# Editing a minibinder against a DUF433 protein

A tyrosine sits on one of this target's helices, flanked by arginines, offering both an aromatic face and a hydrogen-bonding hydroxyl. The target is a bacterial DUF433 domain-containing protein, and its partner here is a 75-residue minibinder.

Target: MIAETLVETPVATGIVRRTDRGLCVANTRISLYLIMDYLKAGWTPQLIRHWLGLSEEEMSAVTNYISAHQSEFEAEYAEVVKKNEEREKFYRERARAVQTSTVKPNLAPEQAIALARLQALKRTGKY

Starting binder: SPFYDLLRFLAKKVGYPGPYRFLMKMYAEGKSPEEIVIILALMLEDAKEEGVDEEVIKEAEEKLMAFIKELLENQ

Here is the predicted structure of the unmutated complex.
Amino acid sequence: MIAETLVETPVATGIVRRTDRGLCVANTRISLYLIMDYLKAGWTPQLIRHWLGLSEEEMSAVTNYISAHQSEFEAEYAEVVKKNEEREKFYRERARAVQTSTVKPNLAPEQAIALARLQALKRTGKY
Amino acid sequence: SPFYDLLRFLAKKVGYPGPYRFLMKMYAEGKSPEEIVIILALMLEDAKEEGVDEEVIKEAEEKLMAFIKELLENQ
Repeated sequence: MIAETLVETPVATGIVRRTDRGLCVANTRISLYLIMDYLKAGWTPQLIRHWLGLSEEEMSAVTNYISAHQSEFEAEYAEVVKKNEEREKFYRERARAVQTSTVKPNLAPEQAIALARLQALKRTGKY
Repeated sequence: SPFYDLLRFLAKKVGYPGPYRFLMKMYAEGKSPEEIVIILALMLEDAKEEGVDEEVIKEAEEKLMAFIKELLENQ
């Protein structure tokens, strides 16, 4: 994307806001919205932390931020969810184009061959 | 499992706000593994365009290949 400009601002201990990604754990590429997806799915903070490789301090920073800014964060999260739903639809449309051989993804040769084998198995109904 | 290894890796190293829950749901329901592979490949294309480190992309591609091999071997 854009690499010319520093595009993050600290907003709390361990939390930064990035122009293109919103709220993220500092020094990682992990957004608070991704963490919220897991929280809403019923995952405990301990499970999320283990899954994503976050420290106790990083996870505490996230939960403290959300608690302290709950109304504002929920509003941002709702907007992110809408964007993600549009993105999911777009990925499914792009995948359909690949499945119909209209578009080929940019894959390494080994991966392209392996995908072609999966597509052949699908045509025979094997999976 | 190779699928969950790849998804965890992408969530951590790429951090793309993509369809992780959607893909997990499709996989858990046993739906359309070919579609899952295609979507993952498209996510890697997008990550390359966003400037994700080439080394991270290569590792993700290796994990994707491991997933595809598992699917092919279980047939």

All structures and outcomes here are computed, with no experiment behind them. Each step edits the reference, meaning the best binder so far.

## Step 1

Q: What do R8L, F22W, V37W and I38Y do to target engagement?

A: Probably weaken it greatly. On binder helix 3, Tyr38 gains a hydrogen bond to target Gln119 and Trp37 moves from target Leu118 to Leu115, but nearby Glu34 loses its bond to target Gln99. Binder Leu8 keeps its contact, while Trp22 loses target Arg92. The larger rings may crowd the interface.

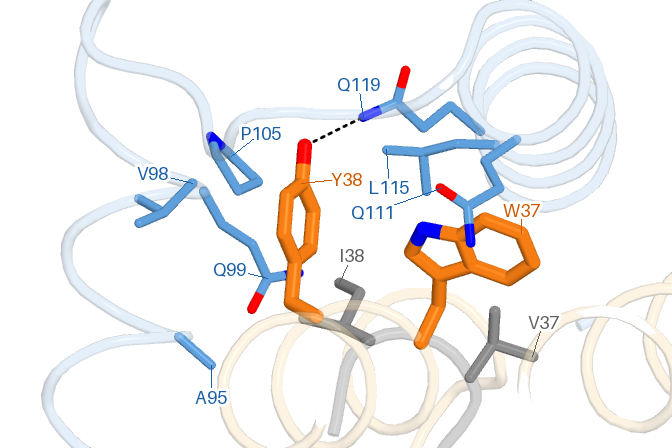
I38Y and V37W near target Gln99, Leu115 and Gln119, with old side chains gray, new ones orange and target residues blue. Here and below, any dashes link polar atoms that lie close in one sampled model; some don't hold up in repeat predictions, and the text doesn't count them.

## Step 2

Q: With L42R and D46Q, is the binder stronger or weaker?

A: Predicted far weaker, with no reliable placement on the target. Both original helix 3 residues engage target Tyr91 and Arg94. Adding a positive charge and removing a negative one beside that arginine is plausibly unfavorable.

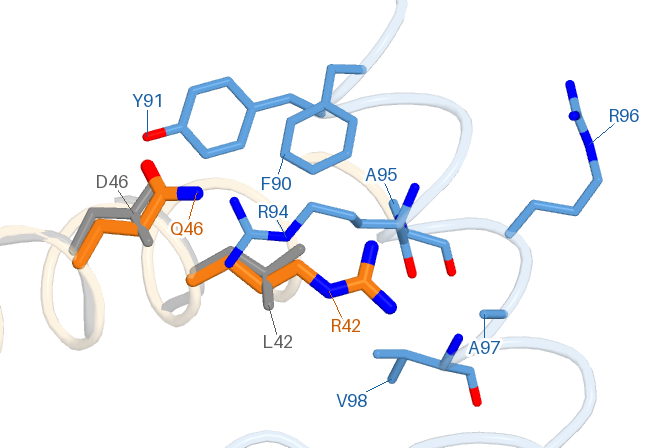
D46Q and L42R laid onto the reference pose, near target Tyr91 and Arg94.

## Step 3

Q: How does a binder carrying I38V, D46N and L64F fare?

A: Likely much worse than the reference. The shorter Val38 no longer reaches target Gln99, and neutral Asn46 gives up the salt bridge to target Arg94 and the hydrogen bond to Tyr91. Binder Phe64 settles against target Gln111, apparently too little compensation.

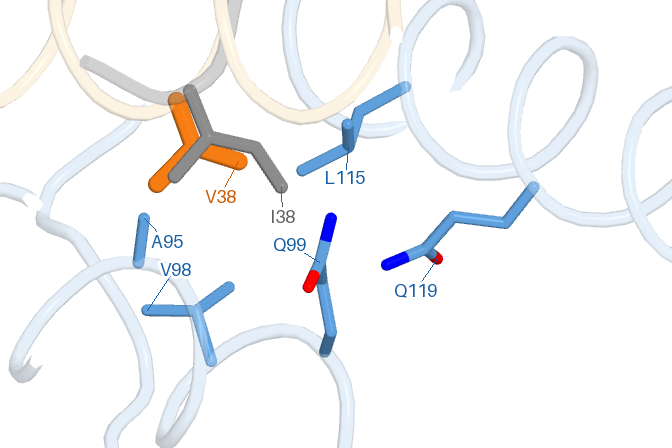
I38V beside target Ala95, Val98, Gln99 and Leu115.

## Step 4

Q: How do Y4R, F22Q, E50D and I68L affect engagement?

A: Probably little change, so the reference stays. Binder Arg4 still meets target Trp51, Gln22 trades target Arg92 for a bond to the Glu88 backbone, and Leu68 adds target Gln111. The shorter Asp50 loses the salt bridge to target Arg21. Gains and losses may cancel.

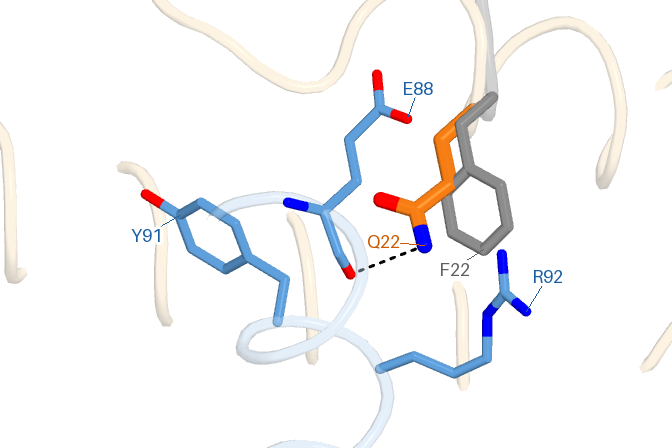
F22Q near target Glu88 and Arg92.

## Step 5

Q: Do G18D and M24V make a stronger or weaker binder?

A: Neither, by prediction, and they are not kept. Loop residue Asp18 picks up target Asn84, while its neighbor Pro19 loses target Tyr91. Binder Met24 only grazes the target, so Val24 has little to give up.

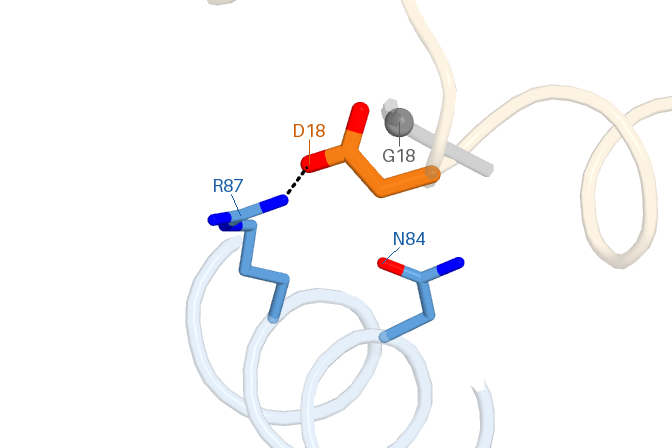
G18D near target Asn84 and Arg87.

## Step 6

Q: How would Y20R with D46S compare with the reference?

A: Likely far worse, and the modelled pose is uncertain. Tyr20, on binder helix 2, only brushes target Leu34. Serine cannot replace Asp46's salt bridge, which makes it a suspect, though Arg20 may contribute.

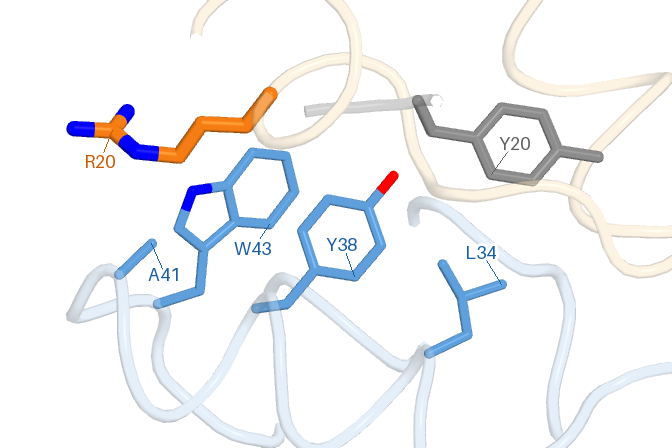
Y20R laid onto the reference pose, near target Leu34 and Tyr38.

## Step 7

Q: What follows for engagement from V14L, L64V and L72Y?

A: Probably a large loss, and the binder shifts. Leu14 loses backbone bonds to target Arg21 and Arg29. On binder helix 4, Val64 meets target Ile113, and Tyr72 leaves target Arg117, Leu118 and Leu121 for the stretch around Pro109. Tyrosine may fit the original patch poorly.

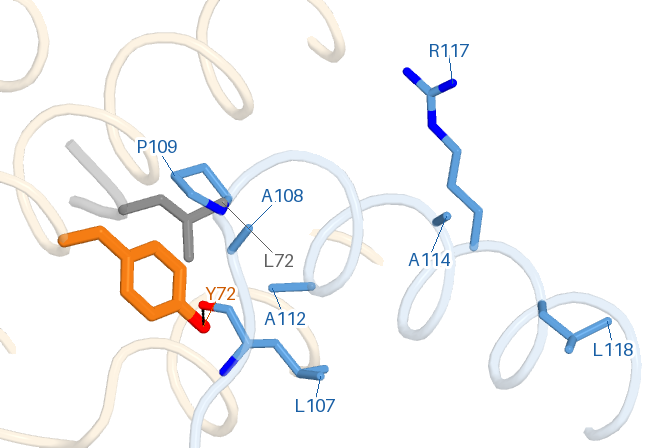
L72Y with target Leu107, Pro109, Arg117 and Leu118.

## Step 8

Q: Is the binder stronger or weaker with S32D and E45Q?

A: Predicted stronger, and this becomes the reference. In the loop before binder helix 3, Ser32 has no lasting target contact, whereas Asp32 hydrogen-bonds to target Gln99 and pairs with the positive Lys122. Gln45 turns a simple contact with target Asn106 into a hydrogen bond to its backbone. Either edit could be responsible.

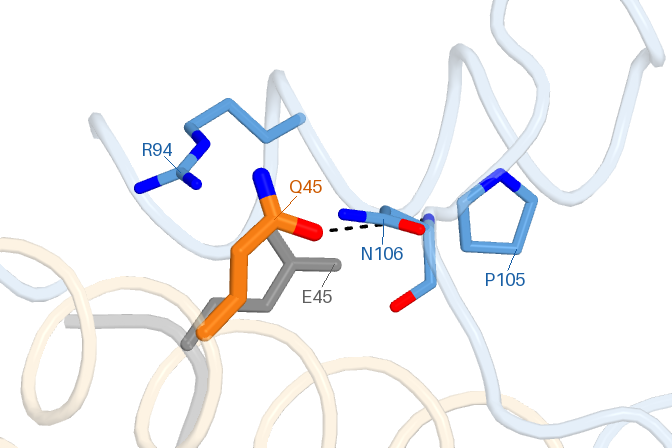
E45Q near target Pro105 and Asn106.

## Step 9

Q: How does the binder fare with Y4V, A11W and E34L?

A: Likely much worse. Leu34 cannot reproduce Glu34's hydrogen bonds to target Gln99 and Gln119 or its salt bridge to Lys122. On binder helix 1, Trp11 gains nonpolar contacts and a bond to the target Arg29 backbone, but the small Val4 loses target Trp51.

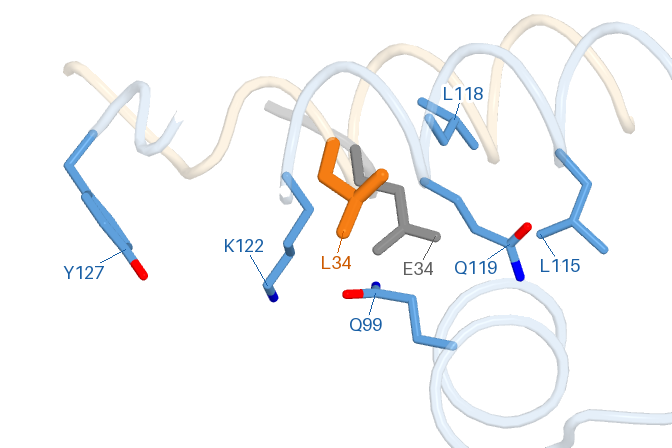
E34L among target Gln99, Gln119 and Lys122.

## Step 10

Q: What do R8H, F22L, P33V and E34R mean for engagement?

A: Probably weaker engagement. Arg34 reverses the charge near target Lys122, and both it and binder Asp32 lose their polar bonds there. That seems the likeliest cause, since binder Leu22 and Val33 keep their contacts and His8 adds a bond to the target Trp51 backbone.

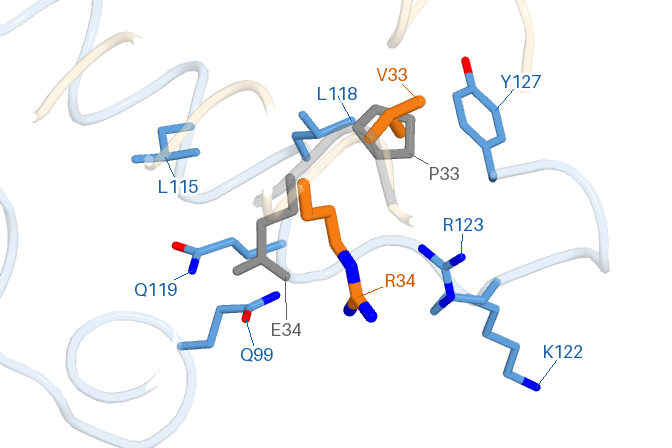
E34R and P33V near target Gln119, Lys122 and Tyr127.

## Step 11

Q: Would you call a binder with A11F, Y16N and M24H stronger or weaker?

A: Stronger, as modelled, and all three carry forward. Where Ala11 hardly reaches, Phe11 nestles against target Leu34, Tyr38, Trp51 and Leu52, a hydrophobic patch suited to its ring. Binder His24 hydrogen-bonds to target Tyr38 and adds Trp51, while loop residue Asn16 bonds to target Arg87.

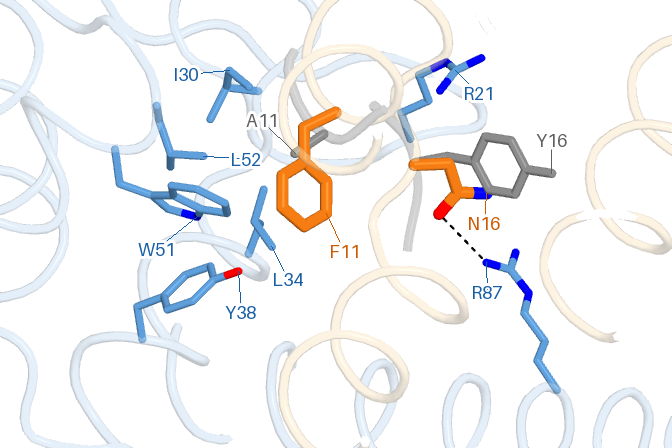
A11F and Y16N with target Leu34, Trp51, Leu52 and Arg87.

## Step 12

Q: How do R8L and D46N fare against the reference?

A: Likely worse. Binder Leu8 keeps target Trp51 and adds Leu52, but Asn46 again loses the bonds to target Tyr91 and Arg94. With a similar shape to aspartate, asparagine points to charge as the missing ingredient.

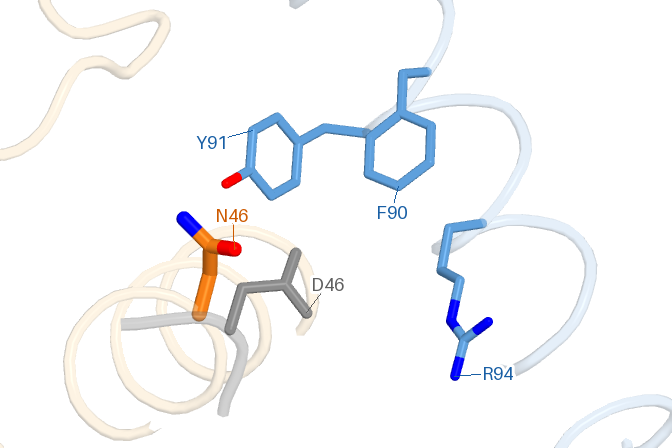
D46N near target Tyr91 and Arg94.

## Step 13

Q: How does engagement respond to R8Q, P19I, R21H and Q45L?

A: It probably strengthens, giving a new reference. Binder Gln8 bonds to the target Trp51 backbone, Ile19 swaps target Arg87 for Glu88 while keeping Tyr91, and His21 retains target Asp37 and Tyr38. Leu45 exchanges its hydrogen bond for nonpolar contact with target Leu107. Binder Asn16 loses its bond to target Arg87, and no single edit can be credited.

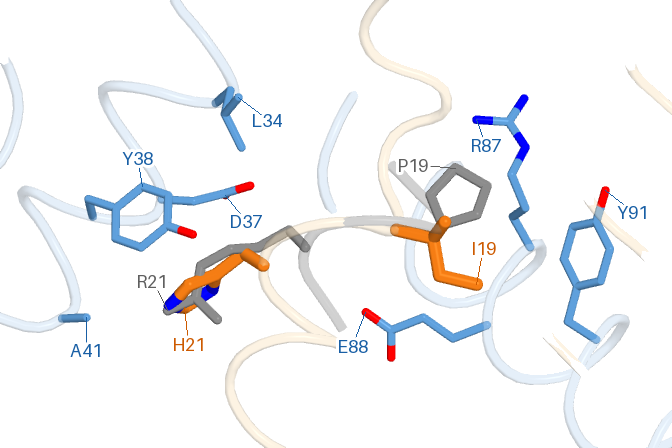
R21H and P19I near target Asp37, Tyr38, Glu88 and Tyr91.

## Step 14

Q: Do F22R and D46E leave the binder stronger or weaker?

A: Predicted weaker. Binder Arg22 forms a salt bridge with target Glu88 but loses Arg92. The longer Glu46 still hydrogen-bonds to target Tyr91, yet pairs with Arg87 instead of Arg94. Side-chain length may matter here as well as charge.

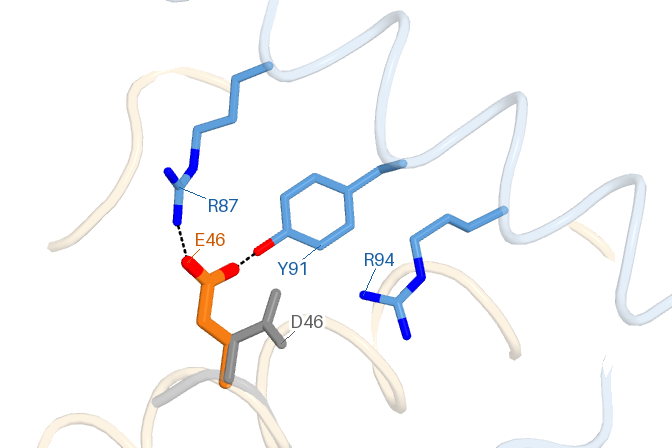
D46E with target Arg87, Tyr91 and Arg94.

## Step 15

Q: Were the binder to carry K12I and D32Y, how would it fare?

A: Likely worse than the reference. Binder Ile12 gains target Leu52, but the bulky, neutral Tyr32 forfeits the bonds to target Gln99 and Lys122, which plausibly costs more.

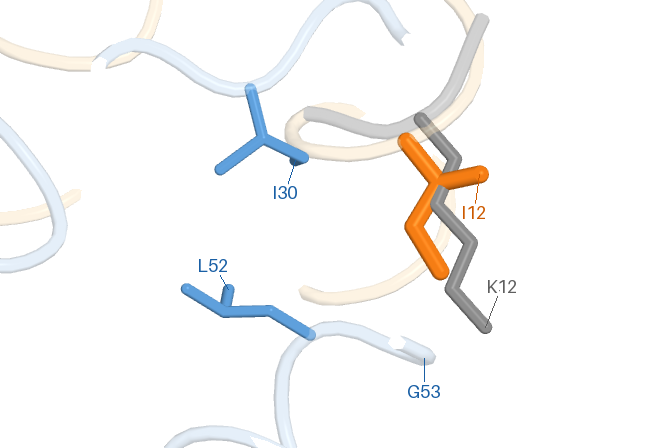
K12I near target Ile30, Leu52 and Gly53.

## Step 16

Q: What is the consequence of L7I, K13E and G15A for engagement?

A: Probably weaker engagement. Binder Ile7 slips away from target Trp51 and Glu13 loses a backbone bond to target Arg29. However, binder Lys12 picks up such a bond and Ala15 gains one to target Arg21, so the contacts explain the result only partly.

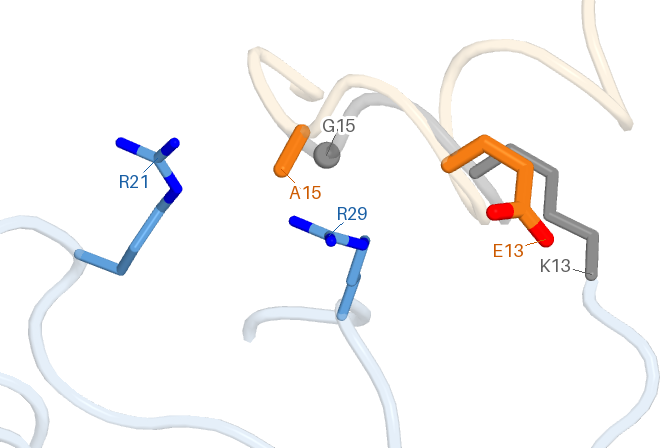
G15A and K13E near target Arg21 and Arg29.

## What this target wants

The best design comes from step 13 and is predicted to bind far better than the start, with a confidently modelled interface. It carries R8Q, A11F, Y16N, P19I, R21H, M24H, S32D and E45L.

Final binder: SPFYDLLQFLFKKVGNPGIYHFLHKMYAEGKDPEEIVIILALMLLDAKEEGVDEEVIKEAEEKLMAFIKELLENQ

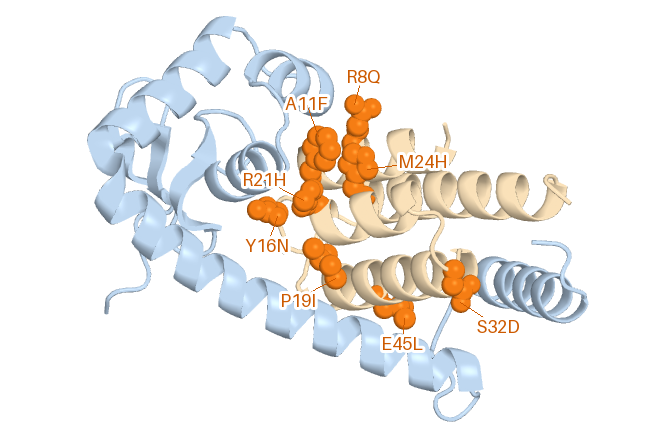
The final complex, with the target pale blue, the binder pale orange and side chains changed from the start as orange spheres.

The predictions favor acidic anchors at both ends of binder helix 3: Asp32 and Glu34 facing target Gln99 and Lys122, and Asp46 facing target Tyr91 and Arg94. Every variant replacing one of these fares worse, though always alongside other edits.

Between the anchors, they favor aliphatic side chains: binder Val37, Ile38, Leu42 and Leu45, against target Leu118, Val98, Tyr91 and Leu107 respectively. Binder Leu72 also covers target Leu118. Around target Trp51, the favored set is a phenylalanine at binder position 11, leucine at 7, and hydrogen-bonding side chains at 8 and 24.

They disfavor variants that neutralize or reverse the acidic anchors, lengthen Asp46, or put large aromatic rings at binder positions 37, 38 or 72.